# Fitting a helical minibinder to a CHRD domain protein

The target is a CHRD domain-containing protein from Pedobacter sp. KBW06. Its site is a face of β-strands and nearby loops, where nonpolar side chains lie beside polar ones.

Target sequence: MLTKRLTQLKGISLKRSVLLLSTAFCMFVIFSSCKKKSNPPIPVKVPTEYTFTGPINAILAQTGSSAIGIFSATYITATKTLNYNIFFNGLDPENINLHQGNSSIPGSLIANLKKTGTAYVSPLLGSVVLNDQSEKELLNGNLYVNMTSVKFPAGEIRGKIFLIKN

Starting binder, 74 residues: QREELEEMLDLMKKIFRMVKGSQDPGIYERLYRIAEEFKEFLDENDEDDEEAEQILLRAFQEFYRVIIEYVEKQ

Backbone model:
Amino acid sequence: MLTKRLTQLKGISLKRSVLLLSTAFCMFVIFSSCKKKSNPPIPVKVPTEYTFTGPINAILAQTGSSAIGIFSATYITATKTLNYNIFFNGLDPENINLHQGNSSIPGSLIANLKKTGTAYVSPLLGSVVLNDQSEKELLNGNLYVNMTSVKFPAGEIRGKIFLIKN
Amino acid sequence: QREELEEMLDLMKKIFRMVKGSQDPGIYERLYRIAEEFKEFLDENDEDDEEAEQILLRAFQEFYRVIIEYVEKQ
Repeated sequence: MLTKRLTQLKGISLKRSVLLLSTAFCMFVIFSSCKKKSNPPIPVKVPTEYTFTGPINAILAQTGSSAIGIFSATYITATKTLNYNIFFNGLDPENINLHQGNSSIPGSLIANLKKTGTAYVSPLLGSVVLNDQSEKELLNGNLYVNMTSVKFPAGEIRGKIFLIKN
Repeated sequence: QREELEEMLDLMKKIFRMVKGSQDPGIYERLYRIAEEFKEFLDENDEDDEEAEQILLRAFQEFYRVIIEYVEKQ
């Protein structure tokens, strides 16, 4: 009689101990499975390069032109070099310029892009080296491209430059 | 945000129509699919969602990568 009661109490205590261990194990597994583990902070490295894209059209330029373009570029941080590849169709550009600022408000000239020869040929391929301020504006989404023509010397088509995040 | 993404879609539509008569029907089909997927995603997602915007920007970049591939084959 006494032996049977002790065995039953021992069995209940063992069940509670197993349950507590199981509960603690589940909480440990849950914490171990949490995303954003608090590993020691790794030194933040600046990306070796960034990529960009954007549409170029008459909307921001307010010209009603049917001309179009596509901006594409890769920026190499070590050399501060923007390697661009720019499609355009339906205009004869006099100048293709990068500007700082809001694309609806005239902004500072960053670069006049080099012609393919005596004229711009689509796609326009080239490179430009940026200073620290222009790099900051590029990465903050504050650059735009403007294509001028004889008919539209202030700009026929214009486009904001968008950063593609990785 | 939405306006700029719709500008990208309209631009893609104009461009793939320009290549509709090309000797490479595969290029037209690839450009068409990207533009249609872009439209469907834009219609189904909130333009204020930064992740959705980034998906659409990558689709627009892929569209131009296909154009570059076509131009290089000529």

Every structure and outcome here is computed, and none comes from a measurement.

At the start, binder helices 1 and 3 lie across target P55, I68, I70, F87 and F162. Each variant is made from the best design so far and compared with it.

## The strand face and its flanking loops

What happens when binder helix 3 takes F60Y and Q61F?

Result: The variant ranks far worse. Y60 touches the same target residues as F60 (T53, G54, P55 and I70), so the contacts show no clear cause, though its hydroxyl may be costly to bury. F61 keeps target I164 and adds T51 and S72.

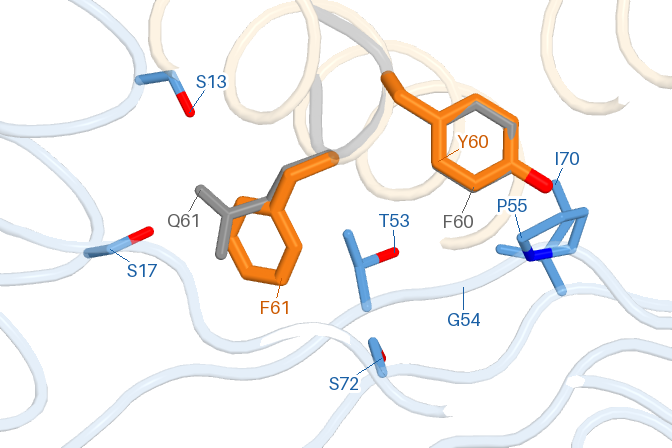
F60Y and Q61F near target T53, P55, I70 and S72, with old side chains gray, new ones orange and target residues blue. Dashes in these pictures mark polar contacts in a single prediction; a bond that most other predictions lack is treated as absent in the text.

How does F60Y fare alongside L11M in helix 1?

Result: This pair also ranks far worse. The flexible methionine adds target N57 and G69 to leucine's partners, P55 and I68, while position 60 keeps its neighbours. A wider reach is evidently no guarantee of a better design.

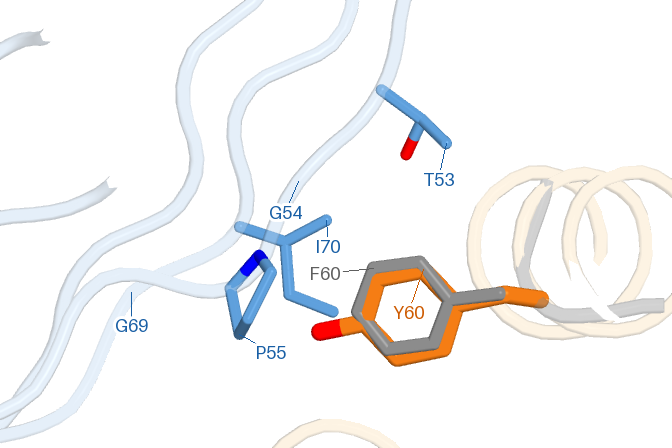
F60Y beside target T53, G54, P55 and I70.

What about L11K with E50A in helix 3?

Result: It ranks far worse, and the binder cannot be placed reliably on the target. Lysine brings a charge to where leucine met nonpolar target P55 and I68, and alanine cannot make E50's salt bridge to target K165. Either could contribute.

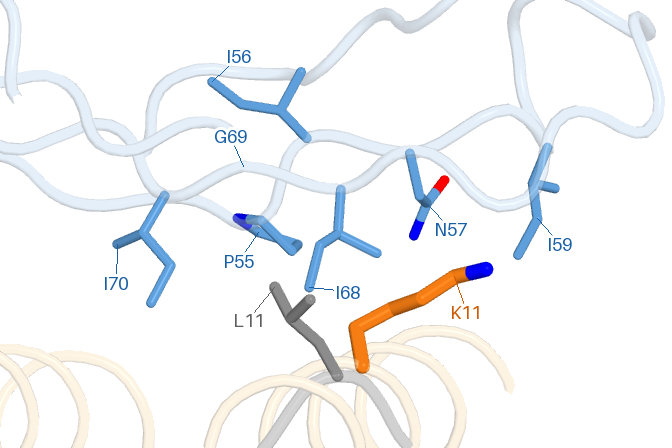
L11K laid onto the earlier pose, near target P55, I68 and I70.

Does pairing F60Y with binder I68L, further along helix 3, change the picture?

Result: Again the ranking is far worse. Binder L68 keeps target N85 and adds P123, and Y60 has F60's partners. The tyrosine shared by three losing variants is the likely culprit, although it is never tested alone.

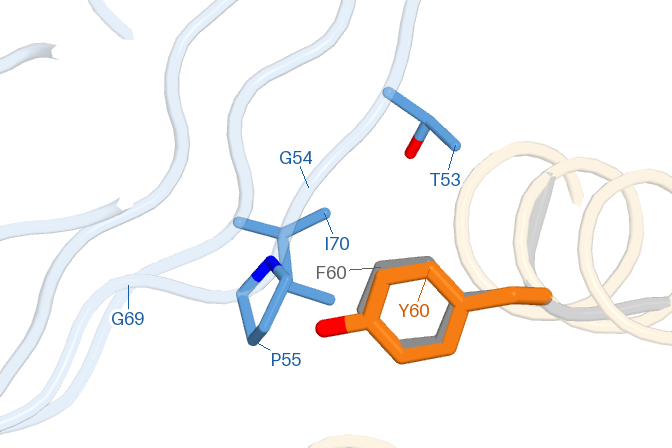
F60Y against target T53, G54, P55, G69 and I70.

What do E50D, R58I and V71A do together in helix 3?

Result: They rank far worse, and the binder shifts. The shorter D50 loses the salt bridge to target K165. I58 still rests on target I164 but lacks arginine's hydrogen bond to the K165 backbone, so this loop may be less well held. Binder position 71 has no lasting contact before or after.

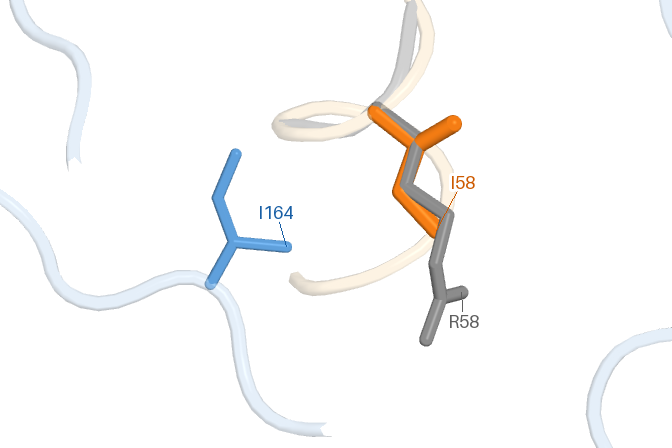
R58I next to target I164.

How does the design respond to E7Y and I15F in helix 1, plus L57R in helix 3?

Result: It ranks far worse, with no dependable model of the complex. Previously E7 touched target I59, I15 sat among I68, I70 and F87, and L57 lay on F162. A ring at 15 may crowd its patch, and a charge at 57 may suit its nonpolar neighbour poorly.

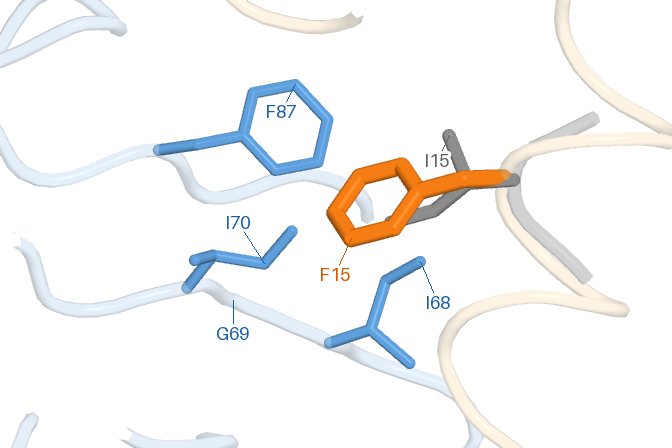
I15F laid onto the earlier pose, among target I68, I70 and F87.

What if L11M comes with R58V?

Result: The variant ranks far worse, in a shifted pose. M11 adds target I56 and N57, while binder I15 loses F87. V58 gives up target I164 and the K165 hydrogen bond, touching L21 instead. This again hints that arginine helps secure the loop.

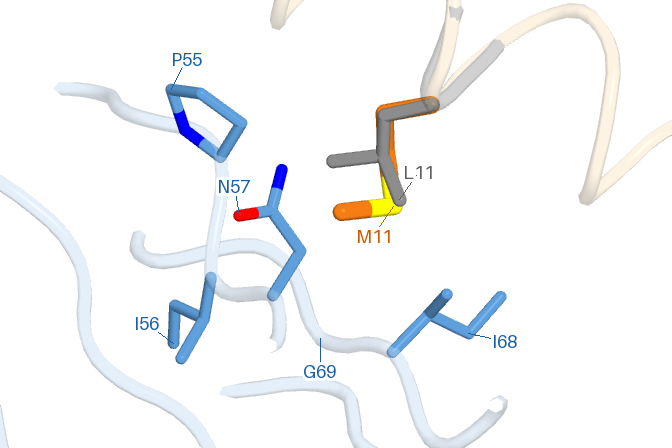
L11M beside target P55, I56, N57 and I68.

Where do E4D and K14E in helix 1, combined with F60I, leave the design?

Result: It ranks far worse, and its placement is uncertain. E4 had formed a salt bridge with target K160, and K14 only grazed target I68. Aspartate may fall short of that lysine, and branched isoleucine may not cover target G54 and P55 as a flat ring does.

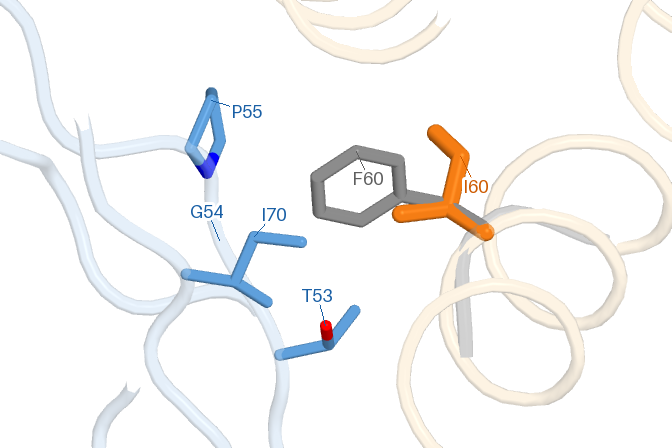
F60I laid onto the earlier pose, over target T53, G54, P55 and I70.

## Around target S72 and N85

What follows from E7Y, K14Y and, in helix 3, Y64W?

Result: The trio ranks far worse. Y7 stays on target I59, and Y14 leans on target I68. W64 keeps target I70, S72 and F87 but loses tyrosine's hydrogen bonds to N85 and the F87 backbone, a plausible part of the cost.

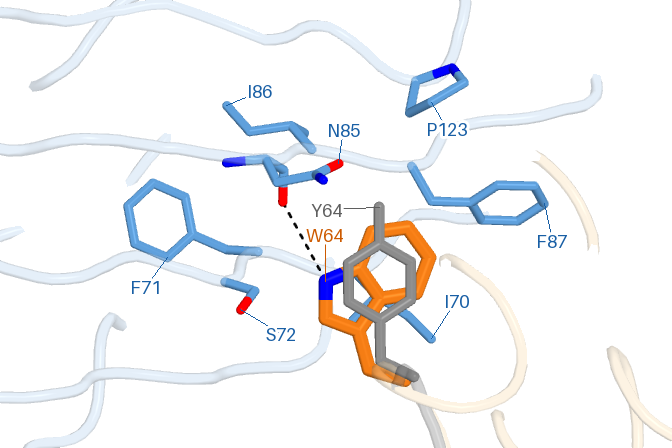
Y64W near target I70, S72, N85 and F87.

And if the binder takes Y64H and I68T?

Result: This variant ranks better, and both substitutions are carried forward. H64 hydrogen-bonds to target S72 and N85 while touching I70 and F71. T68 hydrogen-bonds to N85, where isoleucine only made contact. Giving these polar target residues polar partners probably helps, though the credit cannot be divided.

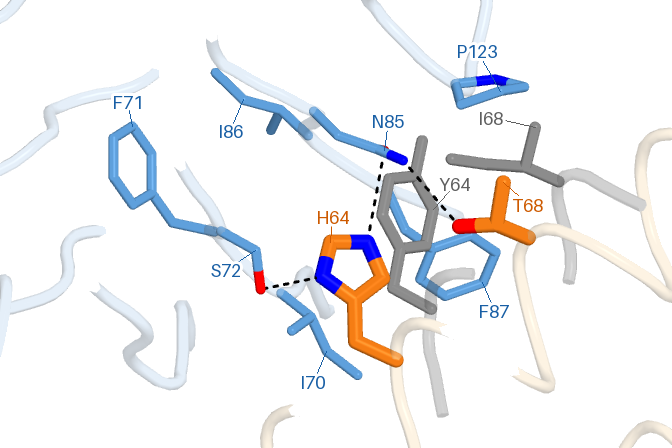
Y64H and I68T with target I70, F71, S72 and N85.

From this new base, what do E37I in helix 2 and H64W bring?

Result: The ranking is far worse, and the binder moves. W64 touches target I70 and F87 but makes neither of histidine's hydrogen bonds, and I37 loses glutamate's contact with target L6. Helix 1 also loses contacts, perhaps because the bulky ring displaces the binder.

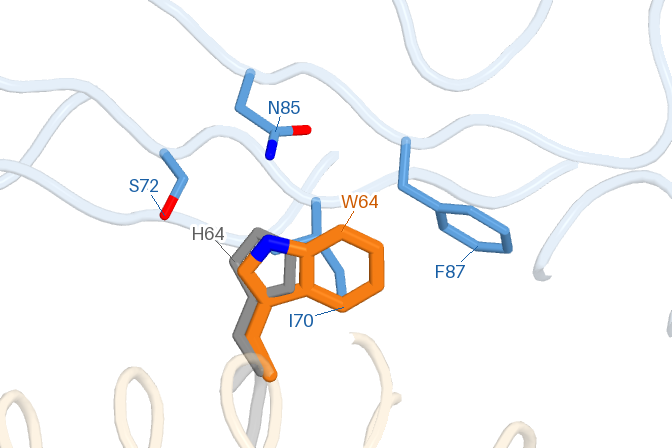
H64W beside target I70, S72, N85 and F87.

## Along helix 3, from the target's tail across the strands

How do E50D and F63H fare?

Result: They rank far worse. D50 again fails to reach target K165, and H63 loses phenylalanine's contact with target I70. The more polar ring may be a poor partner for that isoleucine.

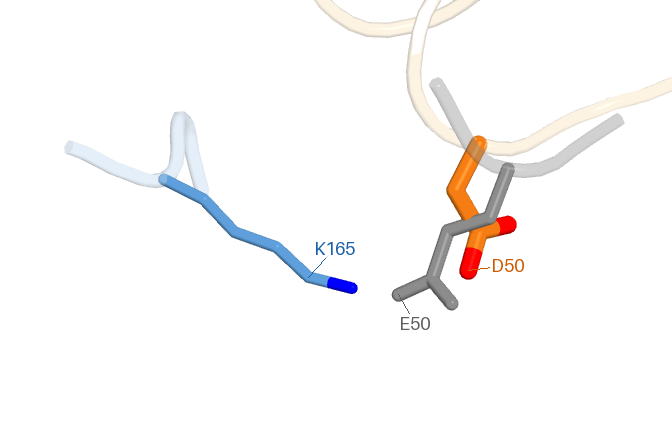
E50D and target K165.

What is the effect of F60H with Q61K?

Result: The pair ranks worse. H60 gains a hydrogen bond to target T53 but loses I70, and K61 adds target T51. Binder T68 also loses its bond to N85. Nonpolar coverage at 60 seems to be worth more than a new polar contact.

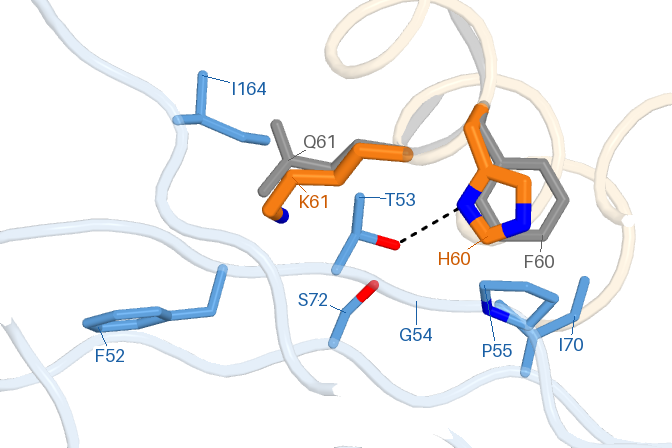
F60H and Q61K near target T53, P55, I70 and I164.

Do E4F and Q61T move the ranking?

Result: It stays about the same, and neither substitution is kept. F4 still touches target F162 but gives up the K160 salt bridge. T61 only brushes target T53 and I164, where glutamine sat closely. These contacts appear dispensable, unless opposing effects cancel.

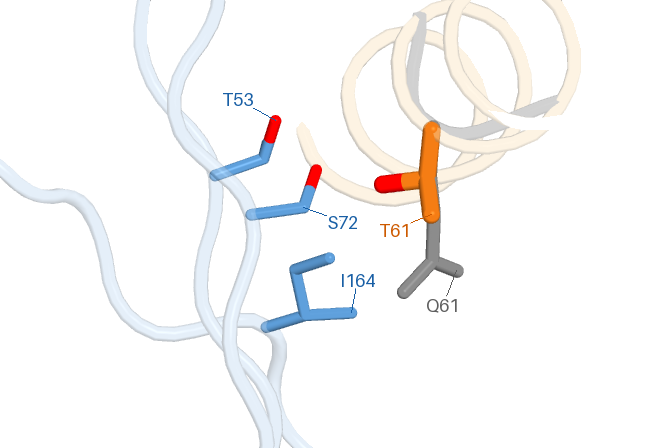
Q61T near target T53, S72 and I164.

What about E37Q with H64S?

Result: This ranks worse, with a shifted pose. Q37 retains only a faint contact with target L6. The small S64 hydrogen-bonds to target S72 but no longer reaches I70, F71 or N85. As with tryptophan, losing N85 may matter.

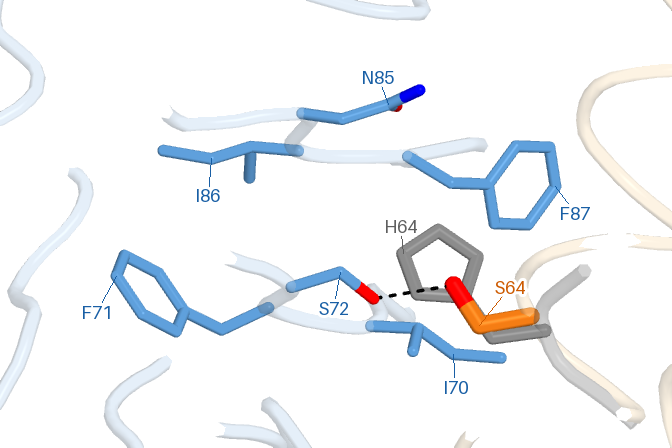
H64S facing target I70, F71, S72 and N85.

## The patch at target I68, I70 and F87

What happens with L11V, the loop substitution N45S and, in helix 3, I67L?

Result: The variant ranks better, and all three are kept. The smaller V11 leaves target P55, which binder E7 now touches, and stays on target I68 and I70. L67 meets target F87 as isoleucine did, and position 45 has no lasting contact either way. A subtler nonpolar fit may help, but the contacts do not settle it. Binder E50 loses its salt bridge, so that bridge seems not to be essential.

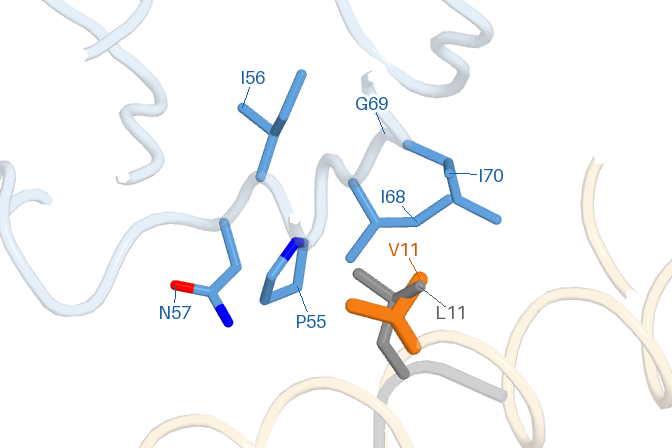
L11V near target P55, I68 and I70.

## The whole interface

The best design overall carries L11V, N45S, Y64H, I67L and I68T. It ranks far better than the start, and its interface is predicted with confidence.

Final sequence: QREELEEMLDVMKKIFRMVKGSQDPGIYERLYRIAEEFKEFLDESDEDDEEAEQILLRAFQEFHRVLTEYVEKQ

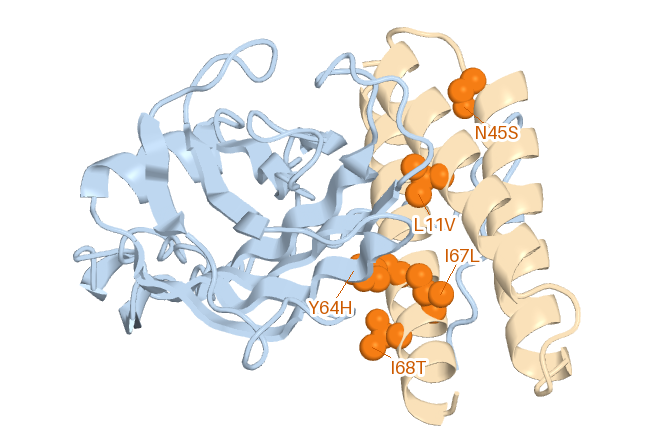
The final complex, with the target pale blue, the binder pale orange and the side chains that differ from the start as orange spheres.

Because substitutions always come in groups, advice for any single position is an inference. The predictions favor a nonpolar centre: compact aliphatic side chains at binder 11 and 15 against target I68 and I70, phenylalanine at 60 over G54 and P55, phenylalanine at 63 on I70, and leucines at 57 and 67 on F162 and F87.

Around that centre they favor well-placed hydrogen bonds. Binder H64 pairs with target S72 and N85, T68 with N85, and R58 with the backbone of K165. Binder positions 4 and 61 look more tolerant.

The predictions argue against tyrosine, histidine or isoleucine at binder 60, tryptophan or serine at 64, methionine or lysine at 11, and short nonpolar side chains at 58.